# Nanobody variants against a SnoaL-like domain-containing protein

The target was a SnoaL-like domain-containing protein.

Target sequence: MTPKEILCQWVDAFNNADVETISELYDDNAINHQVANEPVIGKEAIKKMFEQDFSFPEMVCIVENIFEDGQWAILEWRAPLGLRGCGFFQIVNNKIIFQRGYWDKLSFLKQHNLPIE

Starting nanobody, with each chain numbered sequentially as shown: EVQLVESGGGLVQPGGSLRLSCAASGFTFSKYSMSWVRQAPGKGLEWIGRIYKKGKIIYNPSLKSLVTISRDNSKNTLYLQMNSLRAEDTATYYCARLGFKDGRSEFIWGQGTTVTVSS

The predicted pose of the binder on its target:
């Protein structure tokens, strides 16, 4: 499968809150680094992260663009409340081995009425 | 053409109950996750909850005890039951559908129905 095809499966699983399917897209030793936070290391830790994320009904990925370059797929996304970001997904042997996400933490905190500290 | 039409809004007294409906057309309703969202006057959007195509329902934790989301796929209708209504529940209530096809997302909103909680 191409990196773009894996990313499309990721988006579908995300938007269905399908923890089992989305976690199986990751390599056992994958790293998910949302740069506003500490890296999440390993498929089991990433699965737990999604379990927590999917407890909120507004966890929705609206795709703006998907790009592909070699073993990388790049997702430009937005959330329903206006937050925007991008994610870089490195795909090897049909598994995500590395993911890095960029989004504005200040906008996130404001949208969720969390303290800026 | 995809359409979502909310109904059932109106004036209700504090402590009252109300059921909202969202009539869907122009797509295979049973294949899509559906959401209820509200916007109080002068406030941003607040997600109430989401019902997924496989039947799982996730509620906003702050509203979980006050609302129930259901769907009837035979009638292409999404429902929101609200109980023990308070003045702060005054808002325009929207239903929303998200779909994903060919690497593109489409997010469709209804026009909304207004609920006013006042004595």
């Amino acid at each position: 499968m191409t990196p773009k095809e894996i990313l499309c499966q990721w988006v579908d699983a995300f938007n269905n809150a399908d923890v089992e399917t989305i976690s199986e897209l990751y390599d056992d030793n994958a790293i998910n680094h949302q740069v506003a936070n500490e890296p999440v290391i390993g498929k089991e830790a990433i699965k737990k992260m999604f379990e927590q994320d999917f407890s909120f009904p507004e966890m929705v990925c609206i795709v703006e663009n998907i790009f592909e370059d070699g073993q990388w797929a790049i997702l430009e996304w937005r959330a329903p409340l206006g937050l925007r970001g991008c994610g870089f997904f490195q795909i090897v042997n049909n598994k995500i081995i590395f993911q890095r996400g960029y989004w504005d933490k200040l906008s996130f905190l404001k949208q969720h009425n969390l303290p800026i500290e | 053409e995809v359409q979502l039409v909310e109904s059932g809004g109106g004036l209700v007294q504090p402590g009252g109950s109300l059921r909202l409906s969202c009539a869907a057309s122009g797509f295979t309703f049973s294949k899509y996750s559906m959401s209820w969202v509200r916007q109080a006057p002068g406030k941003g959007l607040e997600w109430i909850g989401r019902i997924y195509k496989k039947g799982k329902i996730i509620y906003n934790p702050s509203l979980k005890s006050l609302v129930t989301i259901s769907r009837d796929n035979s009638k292409n209708t999404l429902y929101l039951q609200m109980n023990s209504l308070r003045a702060e529940d005054t808002a325009t209530y929207y239903c929303a559908r998200l779909g994903f096809k060919d690497g593109r997302s489409e997010f469709i909103w209804g026009q909304g129905t207004t609920v006013t909680v006042s004595s």

All structures and changes in binding were predicted by computation, and none was measured.

## 1. Positions 58 and 103

The first mutant changed I to A at position 58 in CDR2 and G to D at position 103 in CDR3. I58 had packed against target S55, F56 and P57, while G103 only grazed target C8, V63 and I66. The pair was predicted to be neutral, so the starting design remained the baseline.

A58 reached only target P57, and binder P61 lost contact with target F56, but D103 formed a salt bridge with target K4. The gain may have offset the lost packing.

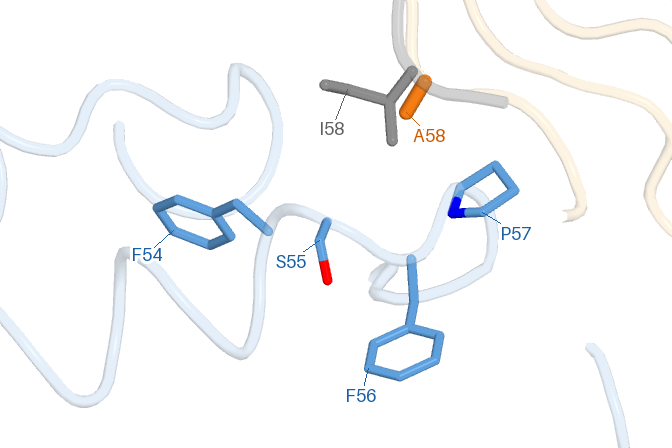
I to A at position 58, with the old side chain gray, the new one orange and target F54, S55, F56 and P57 blue. Dashes in these pictures mark polar contacts in a single prediction; the discussion ignores those that don't recur across predictions.

## 2. Position 103

Next came G to A at position 103, adding a methyl group where glycine had skimmed the target. Affinity was expected to stay about the same. A103 merely brushed target K4, C8, V63 and I66, probably burying too little surface to matter. Binder K54 lost its salt bridge with target D18 at no evident cost.

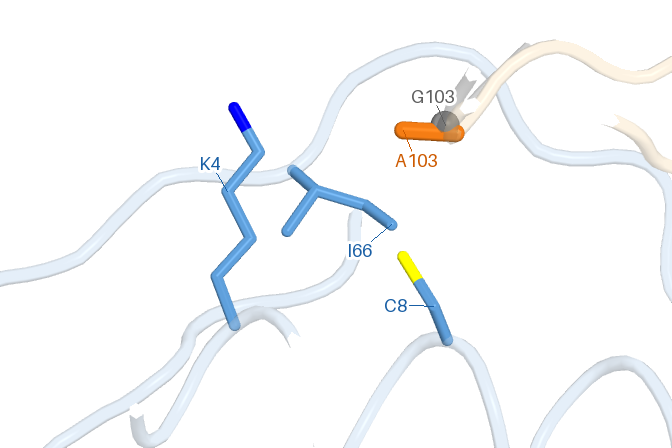
G to A at position 103, beside target K4, C8 and I66.

## 3. Positions 59 and 100

This mutant combined Y to E at position 59 in CDR2 with F to Q at position 100 in CDR3. Y59 had lightly touched target S55 and P57, and F100 had rested on target C8, V11 and V63. Together the edits were computed to be neutral. E59 stayed peripheral, Q100 held no steady contact, and binder K54 lost its salt bridge. The ring's hydrophobic packing therefore seemed dispensable.

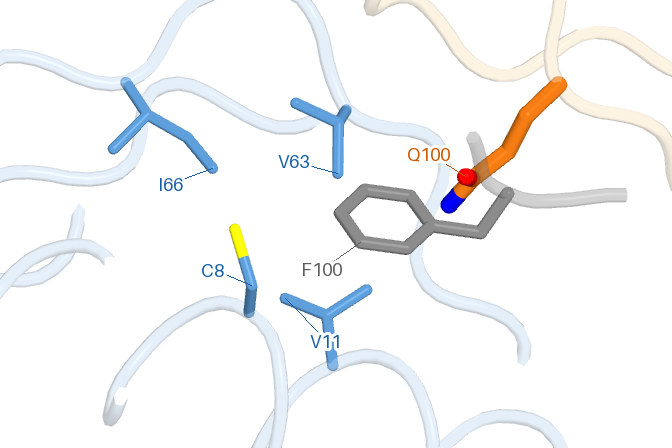
F to Q at position 100, with target C8, V11, V63 and I66.

## 4. Position 52

The edit Y to V at position 52 replaced a CDR2 ring that lay across target N15, N16 and A17. It was expected to enhance affinity greatly, and the mutant became the baseline.

V52 touched only target N16, but its neighbors gained contacts. Binder R50 added hydrogen bonds to the target backbone at P57 and M59, and binder K53 formed a salt bridge with target D12, although binder W47 lost its hydrogen bond to target P57. The smaller side chain probably let CDR2 settle into a better position for polar contacts.

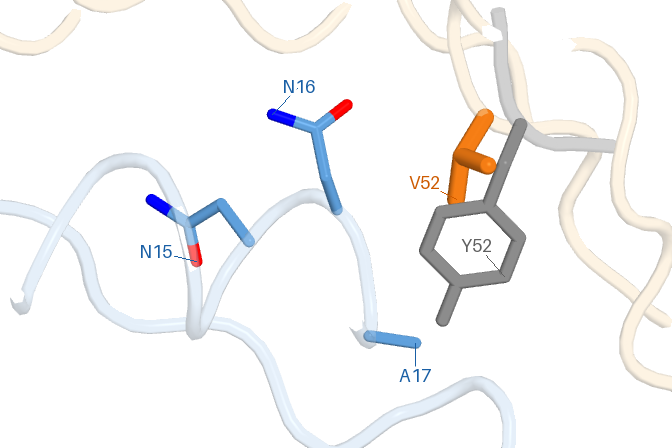
Y to V at position 52, against target N15, N16 and A17.

## 5. Position 100

With V52 in place, F to Y at position 100 added a hydroxyl to the ring contacting target C8, V11 and V63. The edit was predicted to be tolerated without benefit and was not kept. Y100 retained target C8 and V63, binder S105 gained a backbone-to-backbone hydrogen bond with target V63, and binder F107 reached target V60. These adjustments apparently balanced out.

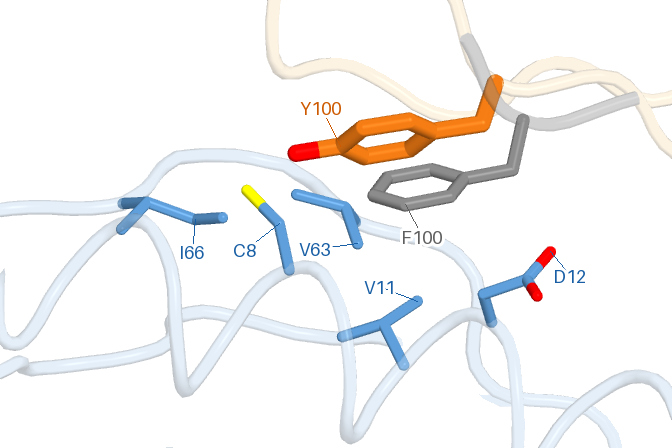
F to Y at position 100, near target C8, V11, D12 and V63.

## 6. Position 100

A larger ring was set on the same hydrophobic patch by changing F to W at position 100. This was computed to be neutral, leaving the baseline unchanged. W100 still contacted target C8, V11 and V63, suggesting that the site had room for extra bulk but did not reward it.

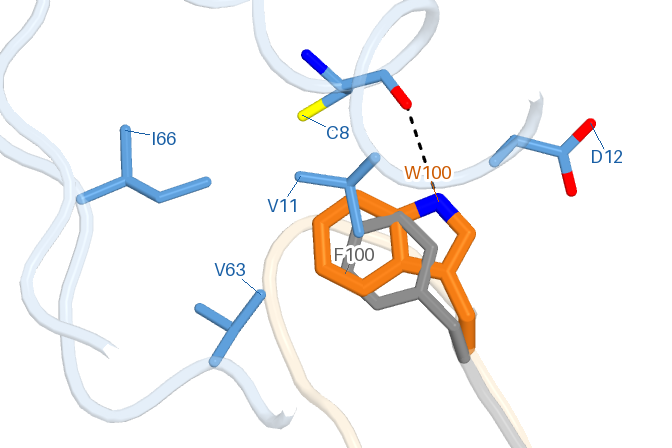
F to W at position 100, near target C8, V11, D12 and V63.

## 7. Positions 53 and 106

Two edits conserved charge: K to R at position 53 in CDR2 and E to D at position 106 in CDR3. K53 had paired with target D12 and leaned on target N16, whereas E106 had no stable partner. The combination was predicted to be beneficial, and both edits were carried forward.

R53 kept the lysine's contacts, and D106 remained free. Binder W47 regained its hydrogen bond to target P57, while binder K54 lost its salt bridge. These contacts did not clearly explain the gain, and neither edit could be credited alone.

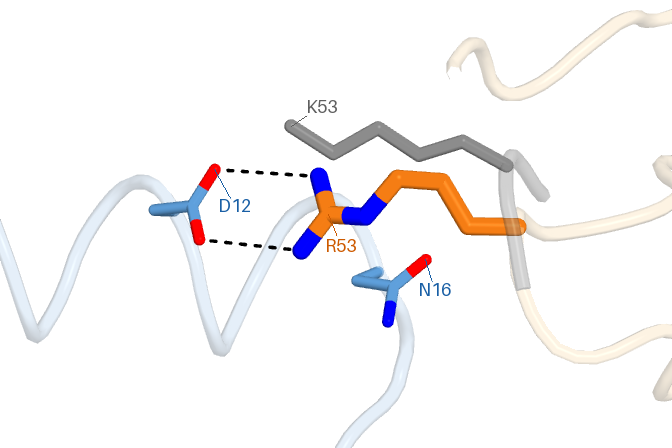
K to R at position 53, with target D12 and N16.

## 8. Position 105

The edit S to R at position 105 enlarged a CDR3 residue that touched target I62 and hydrogen-bonded to the backbone of target V63. It was computed to be strongly unfavorable. R105 still touched target I62 and made a salt bridge with target E64, but it lost the hydrogen bond and lay close to target R78. Losing the serine's compact polar fit, perhaps compounded by charge repulsion, probably outweighed the new ion pair.

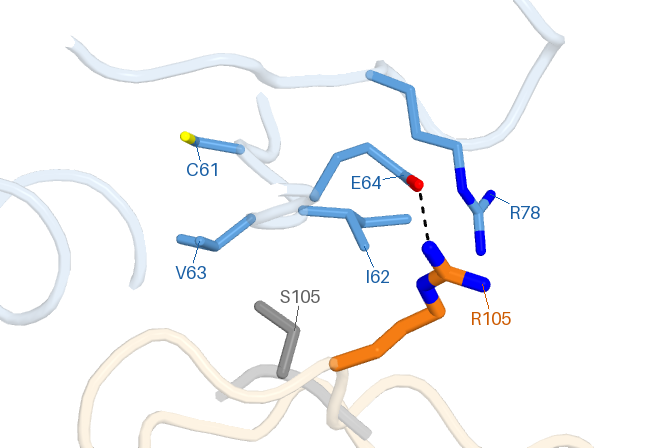
S to R at position 105, among target I62, V63, E64 and R78.

## 9. Positions 53 and 100

Here R to T at position 53 accompanied F to R at position 100. R53 had engaged target D12 and N16, and F100 had covered target C8, V11, D12 and V63. The mutant was expected to reduce affinity sharply.

T53 only grazed target N16, and R100 found no lasting partner. CDR3 contacts also shifted, with binder K101 meeting target D12 and binder G103 bonding to target V63. The missing salt bridge at position 53 was a plausible cause, although this mutant could not separate the edits.

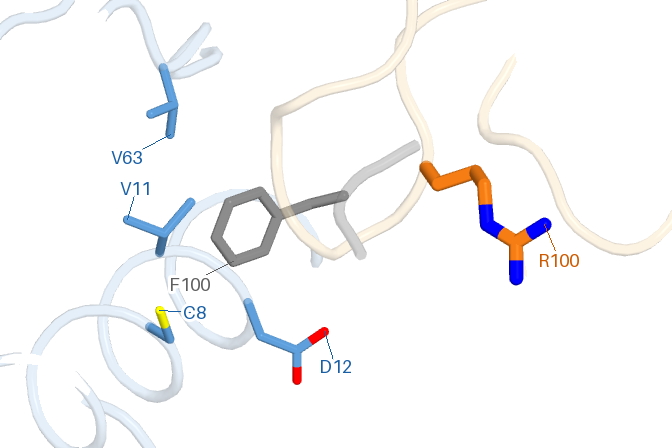
F to R at position 100, with target C8, V11, D12 and V63.

## 10. Position 100

The edit F to Y at position 100 recurred, now alongside R53 and D106, with the old ring lying on target C8, V11, D12 and V63. This time it was predicted to be advantageous, and it entered the baseline.

Y100 left that patch and just brushed target N15. Binder S33 gained a hydrogen bond to target N16, binder K54 recovered its salt bridge, and binder S105 paired backbone to backbone with target V63. Some contacts were lost, including those of binder L45 with target L81 and binder S105 with target I62. Since the same edit had been neutral in mutant 5, the benefit probably reflected a shift in pose that depended on the surrounding sequence.

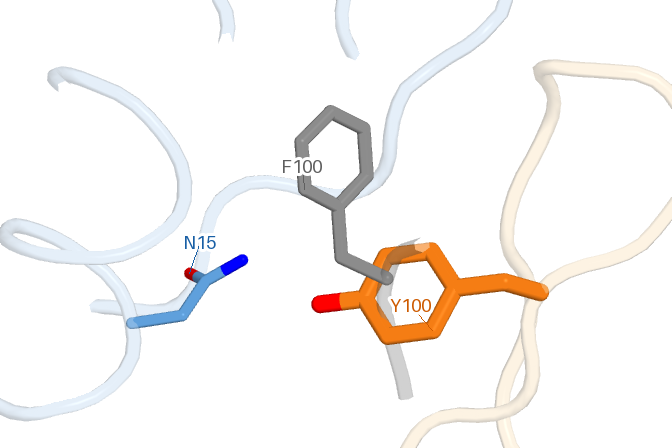
F to Y at position 100 near target N15, with the old binder laid onto the new pose.

## 11. Positions 33 and 52

The next mutant carried S to W at position 33 in CDR1 and V to T at position 52. Both old residues had contacted target N16, S33 through a hydrogen bond and V52 through packing. The pair was predicted to be severely damaging. No reliable pose emerged, so new contacts could not be assigned. Tryptophan may have crowded the site, though the more polar threonine could also have contributed.

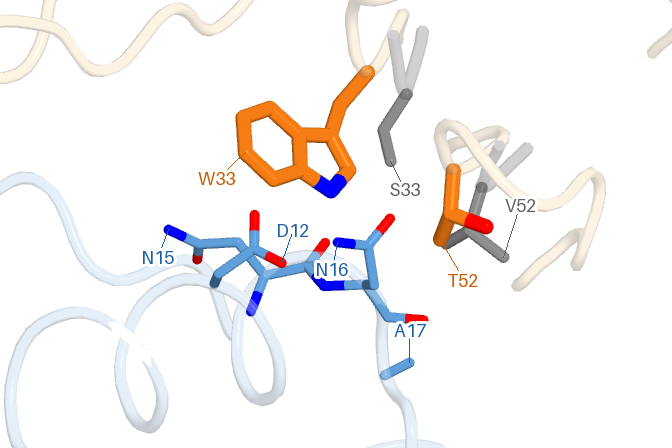
S to W at position 33 and V to T at position 52, with target D12, N15, N16 and A17.

## 12. Positions 59 and 106

These edits were Y to M at position 59 and D to P at position 106. Y59 had only skimmed target S55 and P57, while D106 by now formed a salt bridge with target R78. The result was computed to be highly unfavorable.

M59 remained marginal, and P106 made no steady contact. Binder R50 lost its hydrogen bond to target P57 and its packing against target V60, and binder K54 lost its salt bridge. Proline may have distorted CDR3 as well as removing a charge, but its effect was not isolated.

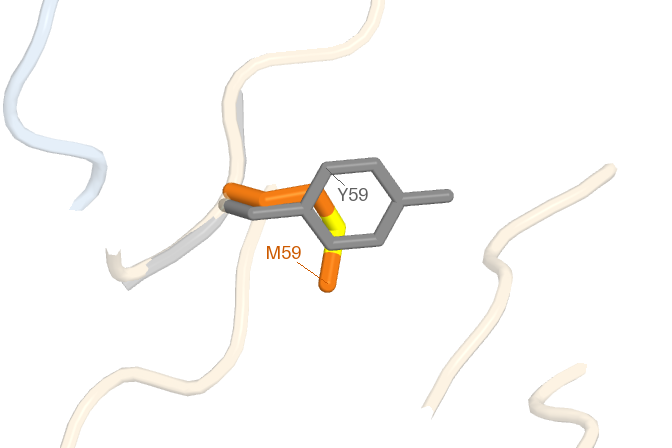
Y to M at position 59, with no target residue close enough to be drawn.

## 13. Position 105

Changing S to L at position 105 replaced a residue that bonded to the backbone of target V63 through both its main chain and its hydroxyl. The edit was expected to reduce affinity greatly, and the complex could not be modelled with confidence. Because leucine is uncharged, bulk or loss of the hydroxyl seemed a better common explanation for this result and mutant 8 than repulsion alone.

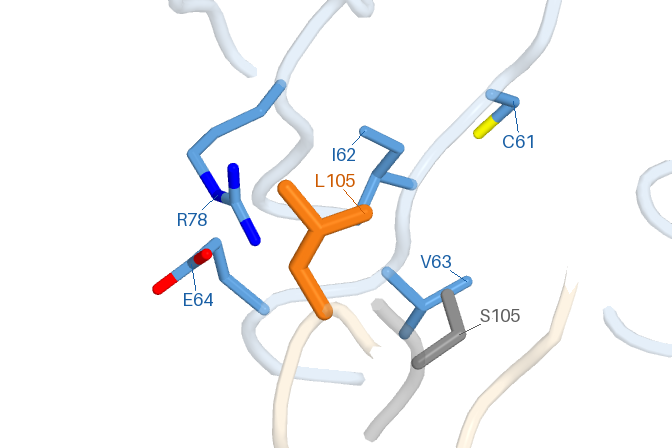
S to L at position 105, laid onto the earlier design's pose beside target I62, V63, E64 and R78.

## 14. Positions 98 and 105

Within CDR3, L to V at position 98 was paired with S to R at position 105. L98 had rested against target V60, and S105 had bonded to target V63. The mutant was predicted to be strongly deleterious, and its placement was uncertain. Given mutant 8, arginine may have sufficed to cause the loss, leaving the effect of V98 unknown.

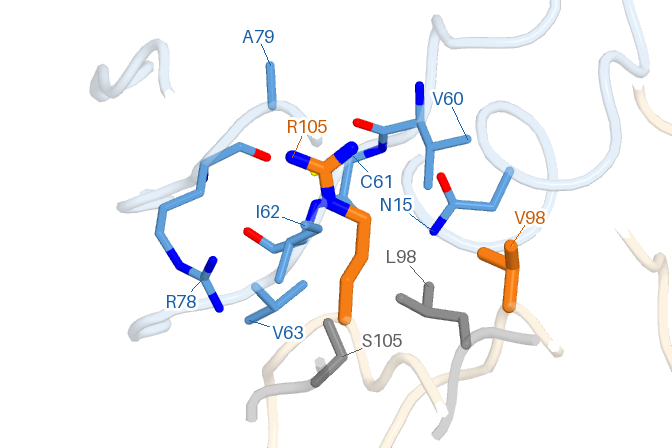
L to V at position 98 and S to R at position 105, laid onto the earlier design's pose near target V60, I62, V63 and R78.

## 15. Positions 53 and 105

This mutant joined R to H at position 53 with S to V at position 105. R53 had made a salt bridge with target D12 and a hydrogen bond to target N16, while S105 held target V63. Together they were computed to be very unfavorable, with no dependable pose. Histidine is short and mostly uncharged, and valine lacks a hydroxyl, so either could have been responsible.

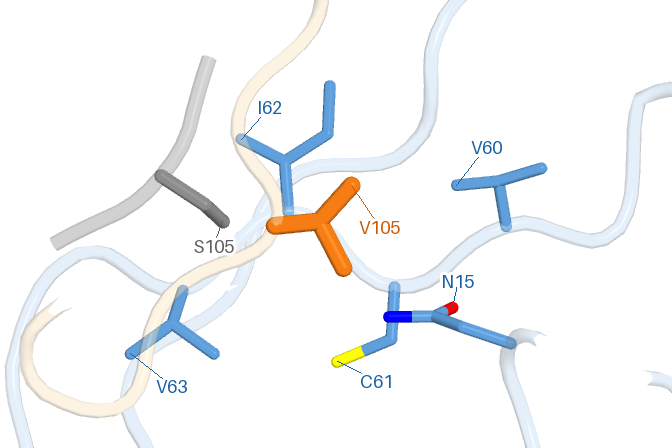
S to V at position 105, laid onto the earlier design's pose near target V60, C61, I62 and V63.

## 16. Position 53

The single edit R to T at position 53 shortened the side chain that spanned target D12 and N16. On its own, it was predicted to be highly damaging. T53 kept a hydrogen bond to target N16 but lost the salt bridge, which suggested that a long, positive side chain reaching target D12 was the important feature.

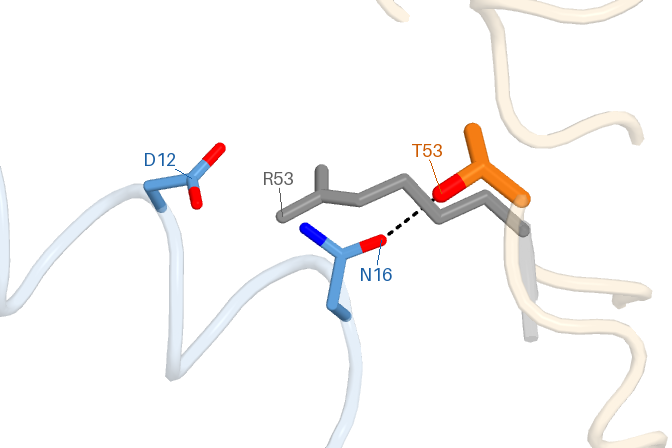
R to T at position 53, with target D12 and N16.

## 17. Position 50

In CDR2, R to F at position 50 replaced a residue that hydrogen-bonded to the target backbone at N15, P57 and M59 and lay against target P57 and V60. Affinity was expected to fall steeply, and no trustworthy pose was obtained. A phenyl ring cannot donate those hydrogen bonds, so the edit probably removed a central anchor.

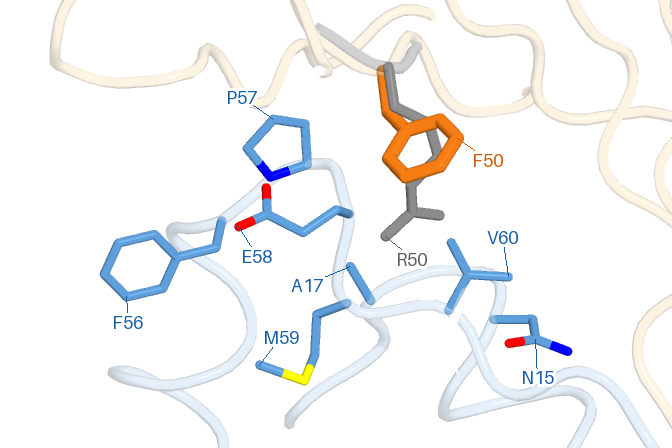
R to F at position 50, laid onto the earlier design's pose among target N15, P57, M59 and V60.

## What the predictions favored

The best design was mutant 10, predicted to bind far better than the start. It carried Y to V at position 52, K to R at position 53, F to Y at position 100 and E to D at position 106.

Final sequence: EVQLVESGGGLVQPGGSLRLSCAASGFTFSKYSMSWVRQAPGKGLEWIGRIVRKGKIIYNPSLKSLVTISRDNSKNTLYLQMNSLRAEDTATYYCARLGYKDGRSDFIWGQGTTVTVSS

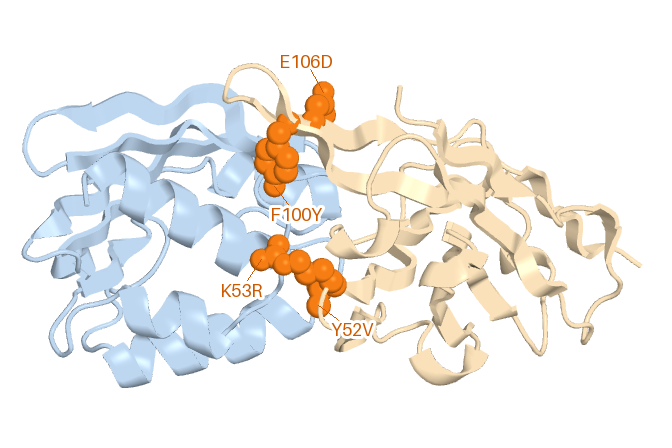
The final complex, with the target pale blue, the binder pale orange and side chains that differ from the start as orange spheres.

The predictions favored three polar anchors on the binder: R50 bonding to the target backbone, a long positive side chain at position 53 reaching target D12, and a small serine at position 105 bonding to target V63. Compact valine was strongly preferred to tyrosine at position 52. Around these, binder W47 and I58 covered the target loop containing P57, binder L98 and F107 met target V60, and binder D106 paired with target R78, although their individual contributions were not isolated. Position 100 accepted several side chains, with tyrosine helping only once R53 and D106 were present.

The predictions argued against replacing R50 with a hydrophobic ring, removing the charge at position 53 or enlarging S105. Tryptophan at position 33 and proline at position 106 also looked risky, though each was seen only alongside another edit.